Substitutions in a minibinder designed against ATP-binding domain 1 family member B

A phenylalanine set in an aspartate-rich loop was the most distinctive residue of the site on the target, ATP-binding domain 1 family member B from Chryseobacterium. The site also included strands bearing several aliphatic side chains and a region around a tryptophan. All structures and outcomes described here were computed, and none was tested experimentally.

Target sequence: MSAKMFFFTTDDGQFLTEDEALEQGNYQKHIWINNALKKEEIYREHQLWGGVYYLLPEENLTDILLALDTNLNWTIKDNKQLVNGYTIWDCKSYDRLEQASTYSKIVLDADDNEIAIITYDSITHQVKRGLKIYKIGNKPIPWGDPEAVFDEDTDIVFIFGEDGEVDTVHVSDVLFSNDFSYTASQFFRAAGNFFEEMGLSDNEIYYYTHIEPIVPNFK

Starting binder, 86 residues with three helices: MKKKKKVSKEELKAMVKRGKKLKKDLFLMIFSGGTLPDYKVLLIQLQELKEEFKNVEYDNPDDEYIYISKVEDLIKQVKKIIKEKE

Folding the sequences together gives this model.
């Protein structure tokens, strides 16, 4: 009764036919059950290396981990939430060699881009760190050459410490050659009226300067 | 010894954009706690991109060094993470 579908891609997401994937032996297999992504498997040299499993509320985590192959590493995604058009996943990485598991919440926009990641201490459940990504586009650079603009692919990443405050601001390099990392103080001093020049509303400024809420409440 | 080919400006731009994506993937993966297979896949993607940059005939020979050295820096970071997780 379940509708089960597979499709195959390269690691970069380019579509492969099943015959191409199996012949090459280097591919990802995406498994859909009832029109929902269930599992993603990573294959190399014709061997399964691990992947991602999307856990349903009725499934038992321990049973799933045992079924997935105890010698491989898997990321478990569960507790999918849809809030203001954004998707939130709880993500847990399991190391079968008894390494500590990791726990994070990942926020995706409508295009499935990761725009926020909050990592938690697995014991205390307190925030360990977080990040929020602002895609700046070809807007003017607010410091240095007044005619300079950011590359269209530039991201501004606000990095939060355990206190929920911005600790570091990371700016992507145009040619991926050098990232610039600023303390919060250095960034806001260097950027001047960054938020005003970017045209951010008060709600947007609050979102990027505070770890909560983890989901944008604006469009 | 070297097998070079001319690529269009659009093809080179696409290669650079793929490098930016892989760098962002690494950055986000470190924050989210990626698994060993995730990092191994990323390593392979970076090694493939490095070979692609090595096979391009550049108008400015300094560009070859810049692109390859930046990909090598990412490869070094990923190899370190893989070794720590194994």
């Amino acid at each position: 009764m379940s509708a089960k579908m597979f499709f195959f891609t390269t690691d970069d997401g380019q579509f492969l036919t099943e015959d191409e994937a199996l012949e090459q032996g280097n591919y990802q297999k995406h498994i859909w059950i009832n029109n929902a992504l269930k599992k993603e498997e990573i294959y190399r040299e014709h061997q399964l290396w691990g992947g991602v499993y999307y856990l349903l509320p009725e499934e038992n985590l321990t049973d799933i981990l045992l079924a997935l192959d105890t010698n491989l590493n898997w990321t478990i995604k569960d507790n999918k939430q849809l809030v203001n058009g954004y998707t939130i996943w709880d993500c847990k990485s399991y190391d079968r060699l008894e390494q500590a598991s990791t726990y994070s919440k990942i926020v995706l926009d409508a295009d499935d881009n990761e725009i926020a990641i909050i990592t938690y201490d697995s014991i205390t459940h307190q925030v360990k760190r977080g990040l929020k990504i602002y895609k700046i586009g070809n807007k003017p650079i607010p410091w240095g050459d007044p005619e300079a603009v950011f590359d269209e692919d530039t991201d501004i990443v606000f990095i939060f410490g355990e206190d929920g405050e911005v600790d570091t601001v990371h700016v992507s390099d145009v040619l991926f050659s050098n990232d610039f990392s600023y303390t919060a103080s250095q960034f806001f001093r260097a950027a001047g009226n960054f938020f005003e020049e970017m045209g951010l509303s008060d709600n947007e400024i609050y979102y990027y300067t505070h770890i909560e809420p983890i989901v944008p409440n604006f469009k | 010894m070297k097998k070079k080919k001319k690529v269009s400006k659009e093809e080179l731009k696409a290669m650079v954009k793929r490098g930016k994506k892989l760098k962002k993937d690494l950055f986000l993966m470190i924050f989210s706690g990626g698994t060993l297979p995730d990092y191994k896949v990323l390593l392979i993607q970076l090694q493939e991109l490095k070979e692609e940059f090595k096979n391009v005939e550049y108008d400015n020979p300094d560009d070859e060094y810049i692109y390859i050295s930046k990909v090598e820096d990412l490869i070094k970071q990923v190899k370190k993470i893989i070794k720590e997780k194994e």

When V16A was modeled in the starting binder, the complex with the target was essentially unaffected. V16, in helix 1, had rested against target F176, whereas alanine only grazed target V174 and F176. That packing apparently contributed little, and the starting design remained the running best.

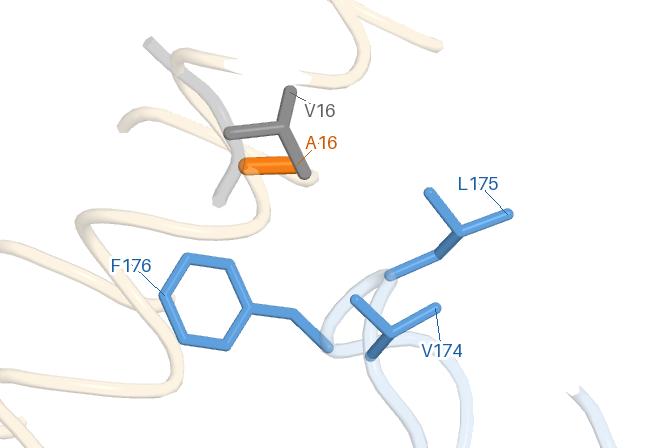
V16A beside target V174, L175 and F176, with the old side chain in gray, the new one in orange and target residues in blue. Each close-up shows one of several predicted models, with close polar atoms joined by dashes; the text follows the consensus of the predictions, so the two can differ.

With F31D, I44P and K70N applied, predicted binding was reduced, and the design was set aside. Binder F31 had lain against target I117, R129, G130, L131 and I159, binder I44 against target R44, and binder K70 against target F176 and S177. The variant could not be placed reliably. A charge in a largely nonpolar pocket and a proline within helix 2 were both plausible causes.

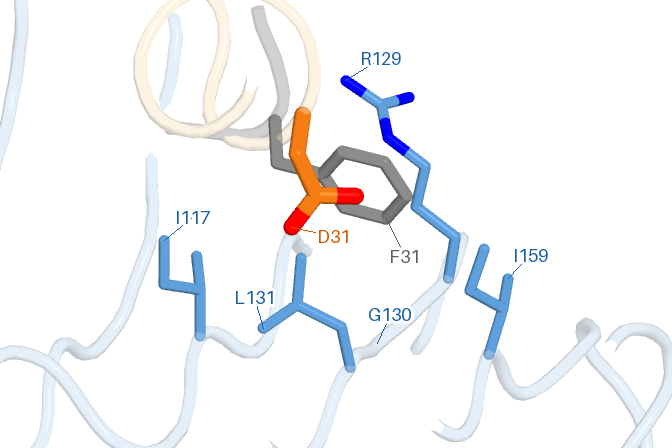
F31D, with the variant laid onto the earlier design's pose, among target I117, R129, G130, L131 and I159.

Binding was next examined for the F27L, F31I and K40M variant, and the prediction was a gain over the running best. Binder I31 kept the pocket contacts of the phenylalanine and its backbone hydrogen bond with target T119, and added another with target R129. Binder L27 retained target H170 but not V157, while binder M40 lay against target W49 as the lysine had, now without a charge. A backbone hydrogen bond also appeared between binder S32 and target T102. No substitution could be credited alone, and all three were carried forward.

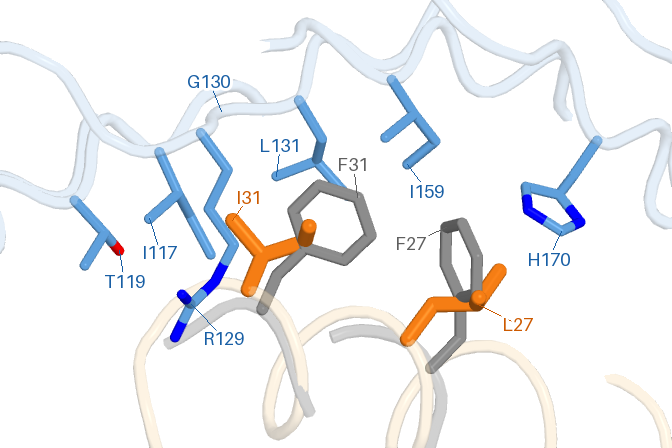
F31I and F27L with target I117, T119, R129, L131, I159 and H170.

Modeling K23F, S32T and Y67M greatly destabilized the complex, and none was kept. Binder S32 had contacted target I117 and T102, whereas binder K23 had no stable partner in that model and binder Y67 only brushed target F176. A branched side chain may have crowded position 32, but the variant gave no dependable arrangement in which to check this.

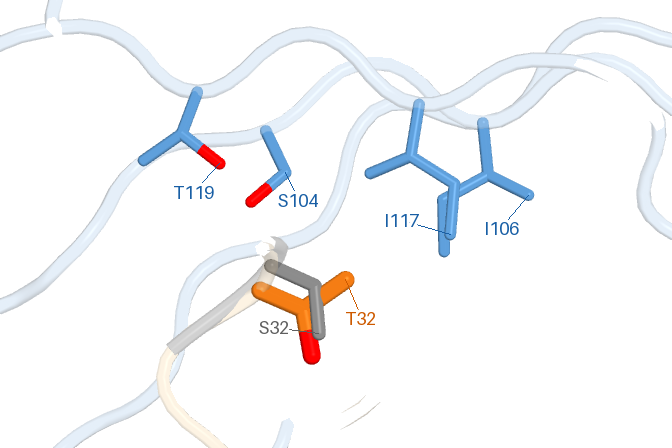
S32T near target S104, I106, I117 and T119.

With I31L, M40P and K70H applied, expected binding fell sharply, and the running best stood. The substitutions altered three contacts at once: binder I31 in the pocket, M40 on target W49, and binder K70 along target L175 to S177. The binder's placement became uncertain. Proline probably disturbed helix 2, so the result did not show whether leucine itself was tolerated at position 31.

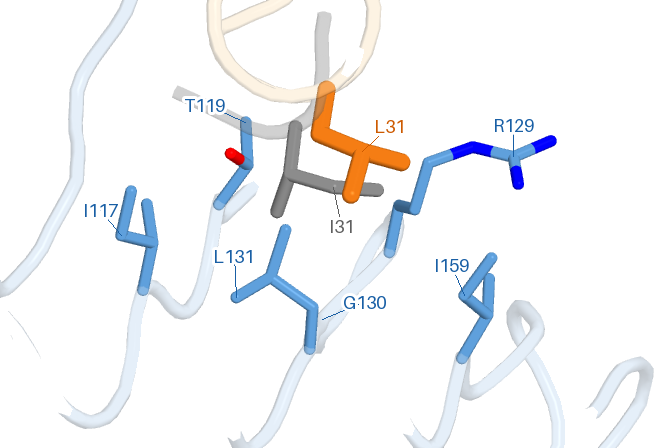
I31L among target I117, T119, R129, G130, L131 and I159.

For the L27I variant, computed binding was at parity with the running best. Both isomers lay against target H170, suggesting that the position of the branch mattered little here. A new contact between binder K20 and target D173 brought no evident benefit, and L27 was retained.

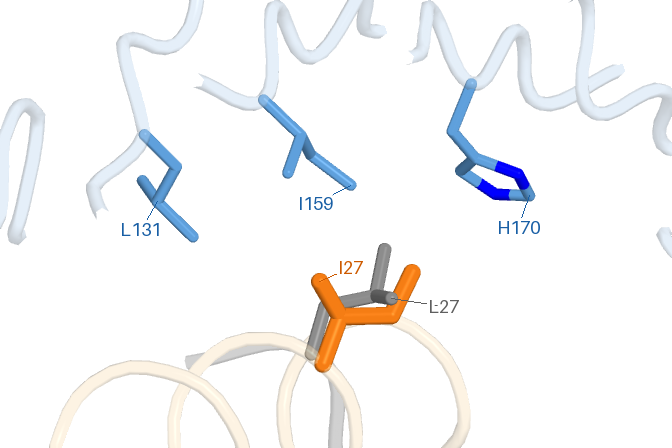
L27I beside target L131, I159 and H170.

When K20I, L28N and I30Q were modeled, the complex was strongly destabilized. In helix 1, K20 had formed a salt bridge with target D151, L28 had covered target E114, I117 and L131, and binder I30 had made a backbone hydrogen bond with target R129. No trustworthy pose emerged, plausibly because a charge pair was removed while a nonpolar contact turned polar. The design was discarded.

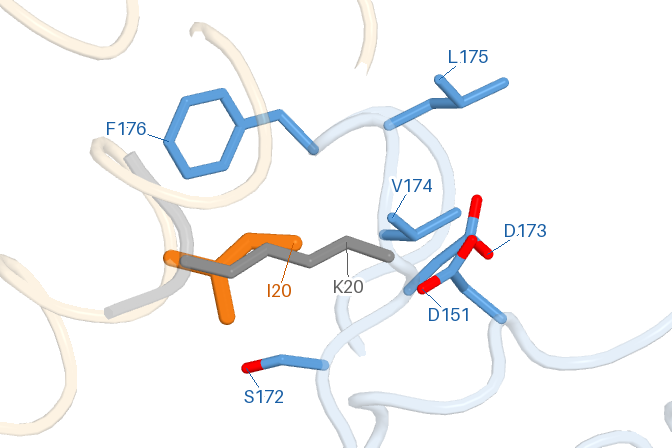
K20I near target D151 and the loop from S172 to F176.

With D38F applied, predicted binding was enhanced. The aspartate, early in helix 2, had only skimmed target I42 and T75, whereas the phenylalanine settled against target I42 and V52. Exchanging a carboxylate for a ring beside these aliphatic residues presumably buried more nonpolar surface, outweighing the loss of the hydrogen bond between binder S32 and target T102. This design became the running best.

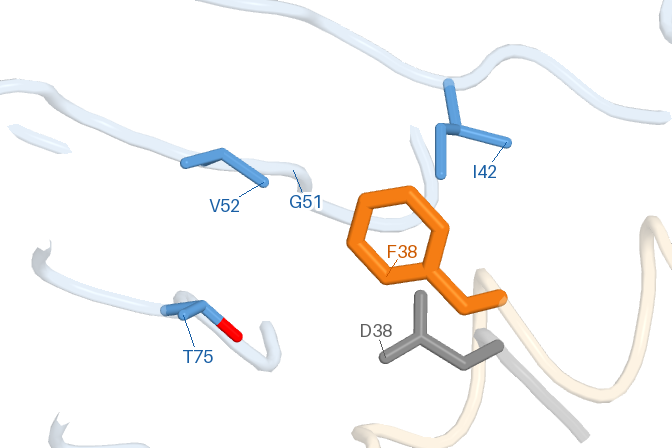
D38F with target I42, G51, V52 and T75.

Binding was then computed for the V16Q, K23R, D25K and S32A variant, and the result was a gain over the running best. Binder R23 preserved the salt bridge that lysine had made with target D179, and binder A32 stayed against target I117 while giving up a hydrogen bond with target S104. Binder Q16 and K25 made only glancing contacts, around target F176 and D11 respectively, and binder I31 lost touch with target I159. These contacts did not readily explain the gain, although the charge reversal at position 25 may have suited the acidic site. All four substitutions were kept.

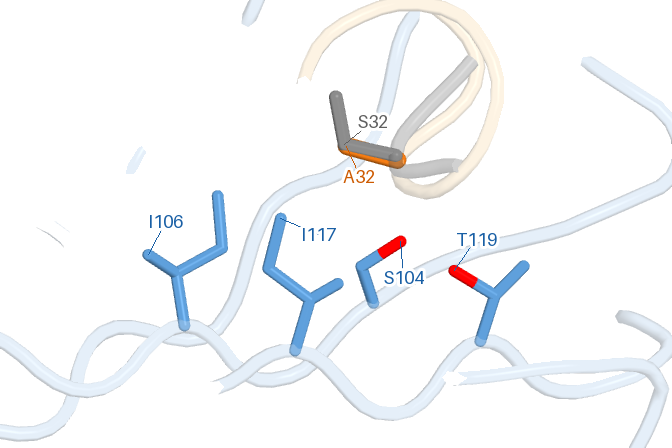
S32A near target S104, I106, I117 and T119.

When R18S, K20L, L27F and K70L were modeled, the complex was severely destabilized, and the design was dropped. The salt bridges from binder R18 to target D12 and from binder K20 to target D151 disappeared, although both new leucines touched target F176. Binder F27 met target H170 in place of V157 and I159, and binder F53 lost its contact with target F176. Because phenylalanine had been accommodated at position 27 in the starting design, the removal of three positive charges seemed the likelier cause.

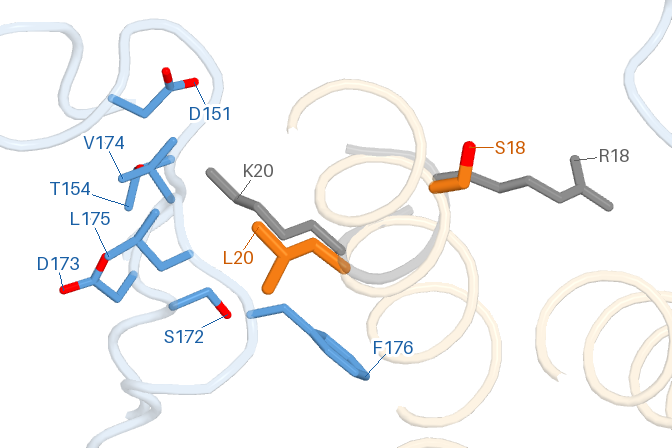
K20L and R18S, with target D151, T154 and S172 to F176.

With R23N, A32L and F53T applied, binding was predicted to be much reduced, and the running best was unchanged. The original residues had contacted target D179, I117 and F176, respectively, and the variant adopted no well-defined pose. Asparagine could not preserve the salt bridge, leucine may have been too bulky for position 32, and threonine offered less nonpolar surface, but these effects could not be separated.

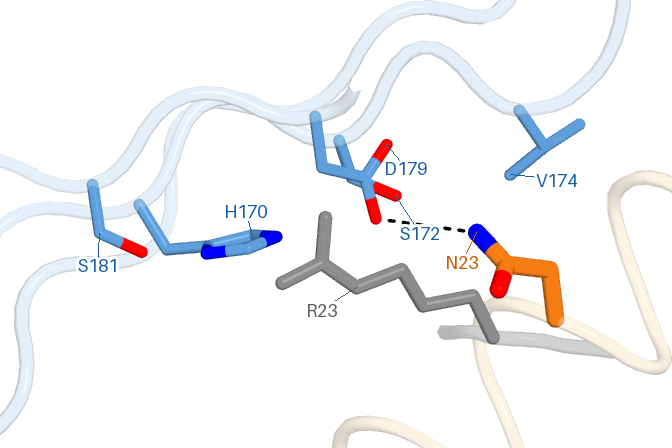
R23N near target H170, S172, V174, D179 and S181.

Examination of the K80E variant gave predicted binding level with the running best. This helix 3 position made no lasting contact with the target as either lysine or glutamate, which probably explained its indifference to charge reversal. K80 was retained.

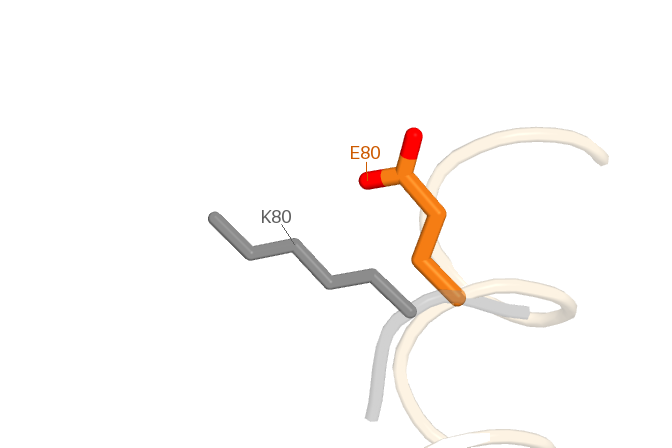
K80E, with no target residue close enough to be drawn.

When R23M, L28K and V41R were modeled, the complex was destabilized. Binder M23 touched target H170, F176 and D179 but formed no salt bridge. Binder K28 gained one with target E114 while losing target L131, and binder R41 kept target D11 but lost W49. Elsewhere, new interactions with target D95 and I42 appeared, but binder A32 left target I117, and binder F53 and L74 left target F176. The new charge pairs apparently did not repay these losses, and the design was not kept.

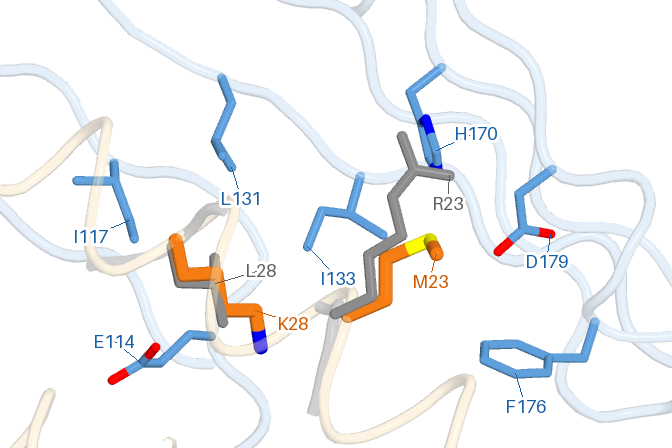
R23M and L28K with target E114, I117, L131, H170, F176 and D179.

With R23K, I44A and Y67F applied, expected binding was enhanced. The restored lysine paired with target D179, and F67 in helix 3 rested on target S177 as the tyrosine had. Binder A44 gave up the isoleucine's packing against target W49 and scarcely reached target R44. Nearby, however, binder T35 gained contact with target D95, and binder L36 gained both packing against target W49 and a backbone hydrogen bond with target D95. The smaller side chain may have let helix 2 settle differently, although it was not tested alone. All three substitutions entered the running best.

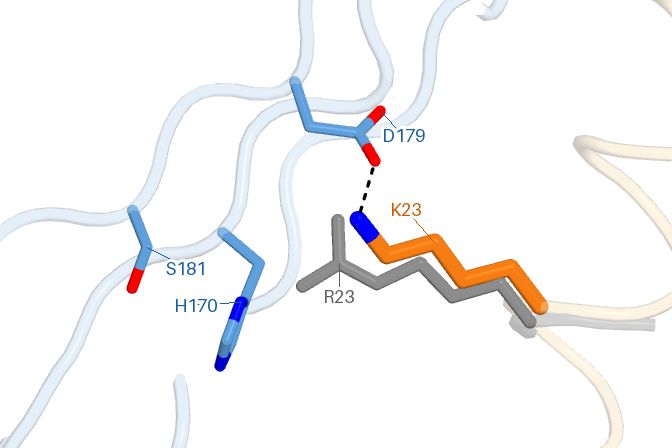
R23K beside target H170, D179 and S181.

For the R18Y, A32E and K85A variant, the binding prediction was a loss relative to the running best, which was retained. Binder Y18 replaced the salt bridge to target D12 with a hydrogen bond and packing, and binder A85 abandoned the salt bridge to target D95. Binder E32 reached target S104, I106 and I117 but brought its negative charge close to target E114. Binder G33 and T35 also lost their contacts with target S93. Poorer charge complementarity was a reasonable reading of all three substitutions.

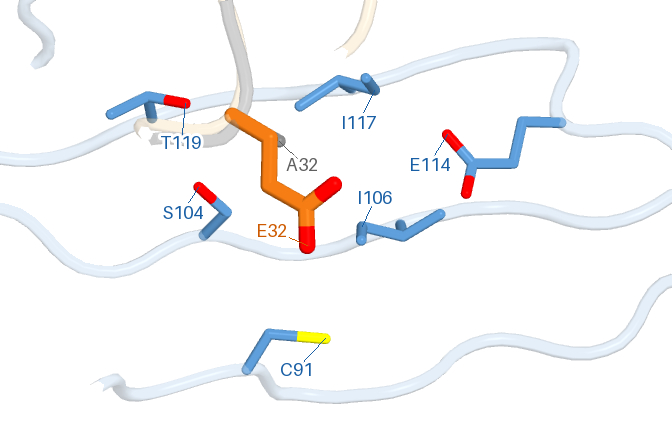
A32E among target C91, S104, I106, E114, I117 and T119.

Modeling L27P, A32G and K85R destabilized the complex, and none was adopted. Binder L27 had contacted target V157, I159 and H170, whereas proline merely grazed target L131, and the backbone hydrogen bond between binder I30 and target R129 was lost. Binder G32 made a backbone hydrogen bond with target S104 but no longer covered I117, while binder R85 maintained the pairing with target D95. Proline and glycine probably cost both packing and stability in helix 1.

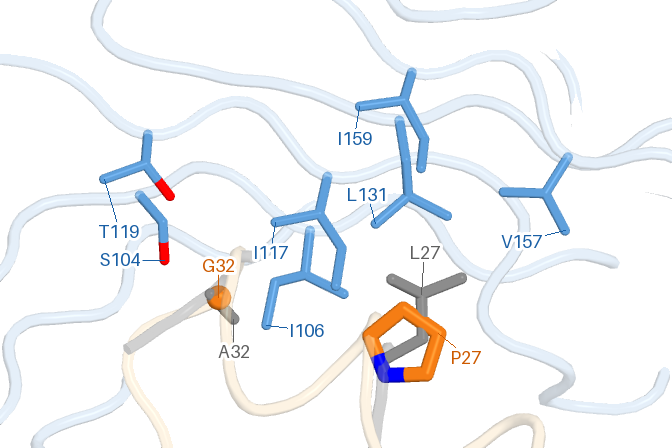
A32G and L27P with target S104, I117, L131, V157 and I159.

With Q16V, I31F and A32S applied, predicted binding was maintained, and the running best was left as it was. All three restored starting residues. Binder F31 filled the same pocket without the hydrogen bond to target R129, binder S32 added target I106 and exchanged its hydrogen bond with target T102 for one with S104, and binder V16 only brushed target V174. Salt bridges from binder K13 to target D151 and from binder K17 to target E152 were lost without a clear penalty. Either set of residues therefore appeared acceptable in this background.

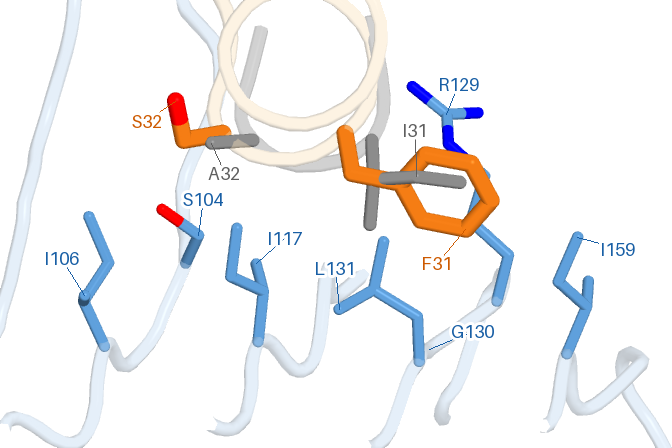
I31F and A32S with target S104, I106, I117, R129, L131 and I159.

The best design overall carried V16Q, D25K, F27L, F31I, S32A, D38F, K40M, I44A and Y67F. Its interface was modeled with confidence, and its predicted binding was far better than that of the start.

Final sequence: MKKKKKVSKEELKAMQKRGKKLKKKLLLMIIAGGTLPFYMVLLAQLQELKEEFKNVEYDNPDDEYIFISKVEDLIKQVKKIIKEKE

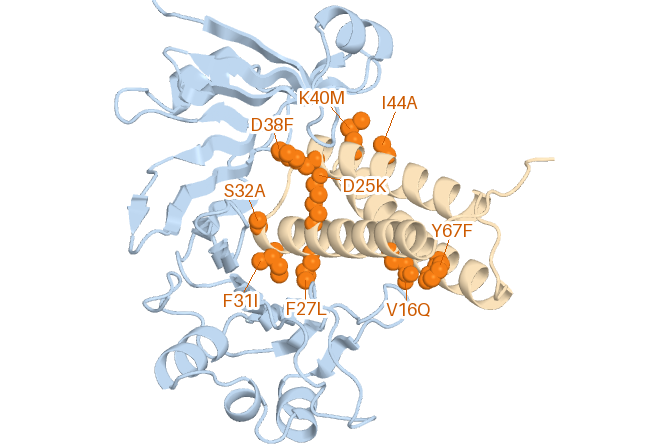
The whole final complex, with the target in pale blue, the binder in pale orange and side chains that differ from the start as orange spheres.

Taken together, the predictions favored a nonpolar patch on helix 1 facing target I117, L131, V157 and I159, with leucine or isoleucine at binder position 27, leucine at 28, isoleucine or phenylalanine at 31, and a small alanine or serine at 32. On helix 2 they favored phenylalanine at 38 against target I42 and V52, the only gain traced to a single substitution, alongside nonpolar binder residues at 36, 37 and 40 around target W49. Positive side chains were preferred at binder positions 18, 20, 23 and 85, opposite target D12, D151, D179 and D95, and lysine was preferred at 70 beside target F176 and S177. The predictions disfavored designs that removed these charges, put proline in a helix, made position 28 or 31 polar, or placed anything larger than serine at 32, although each of these cautions rested on substitutions made in combination.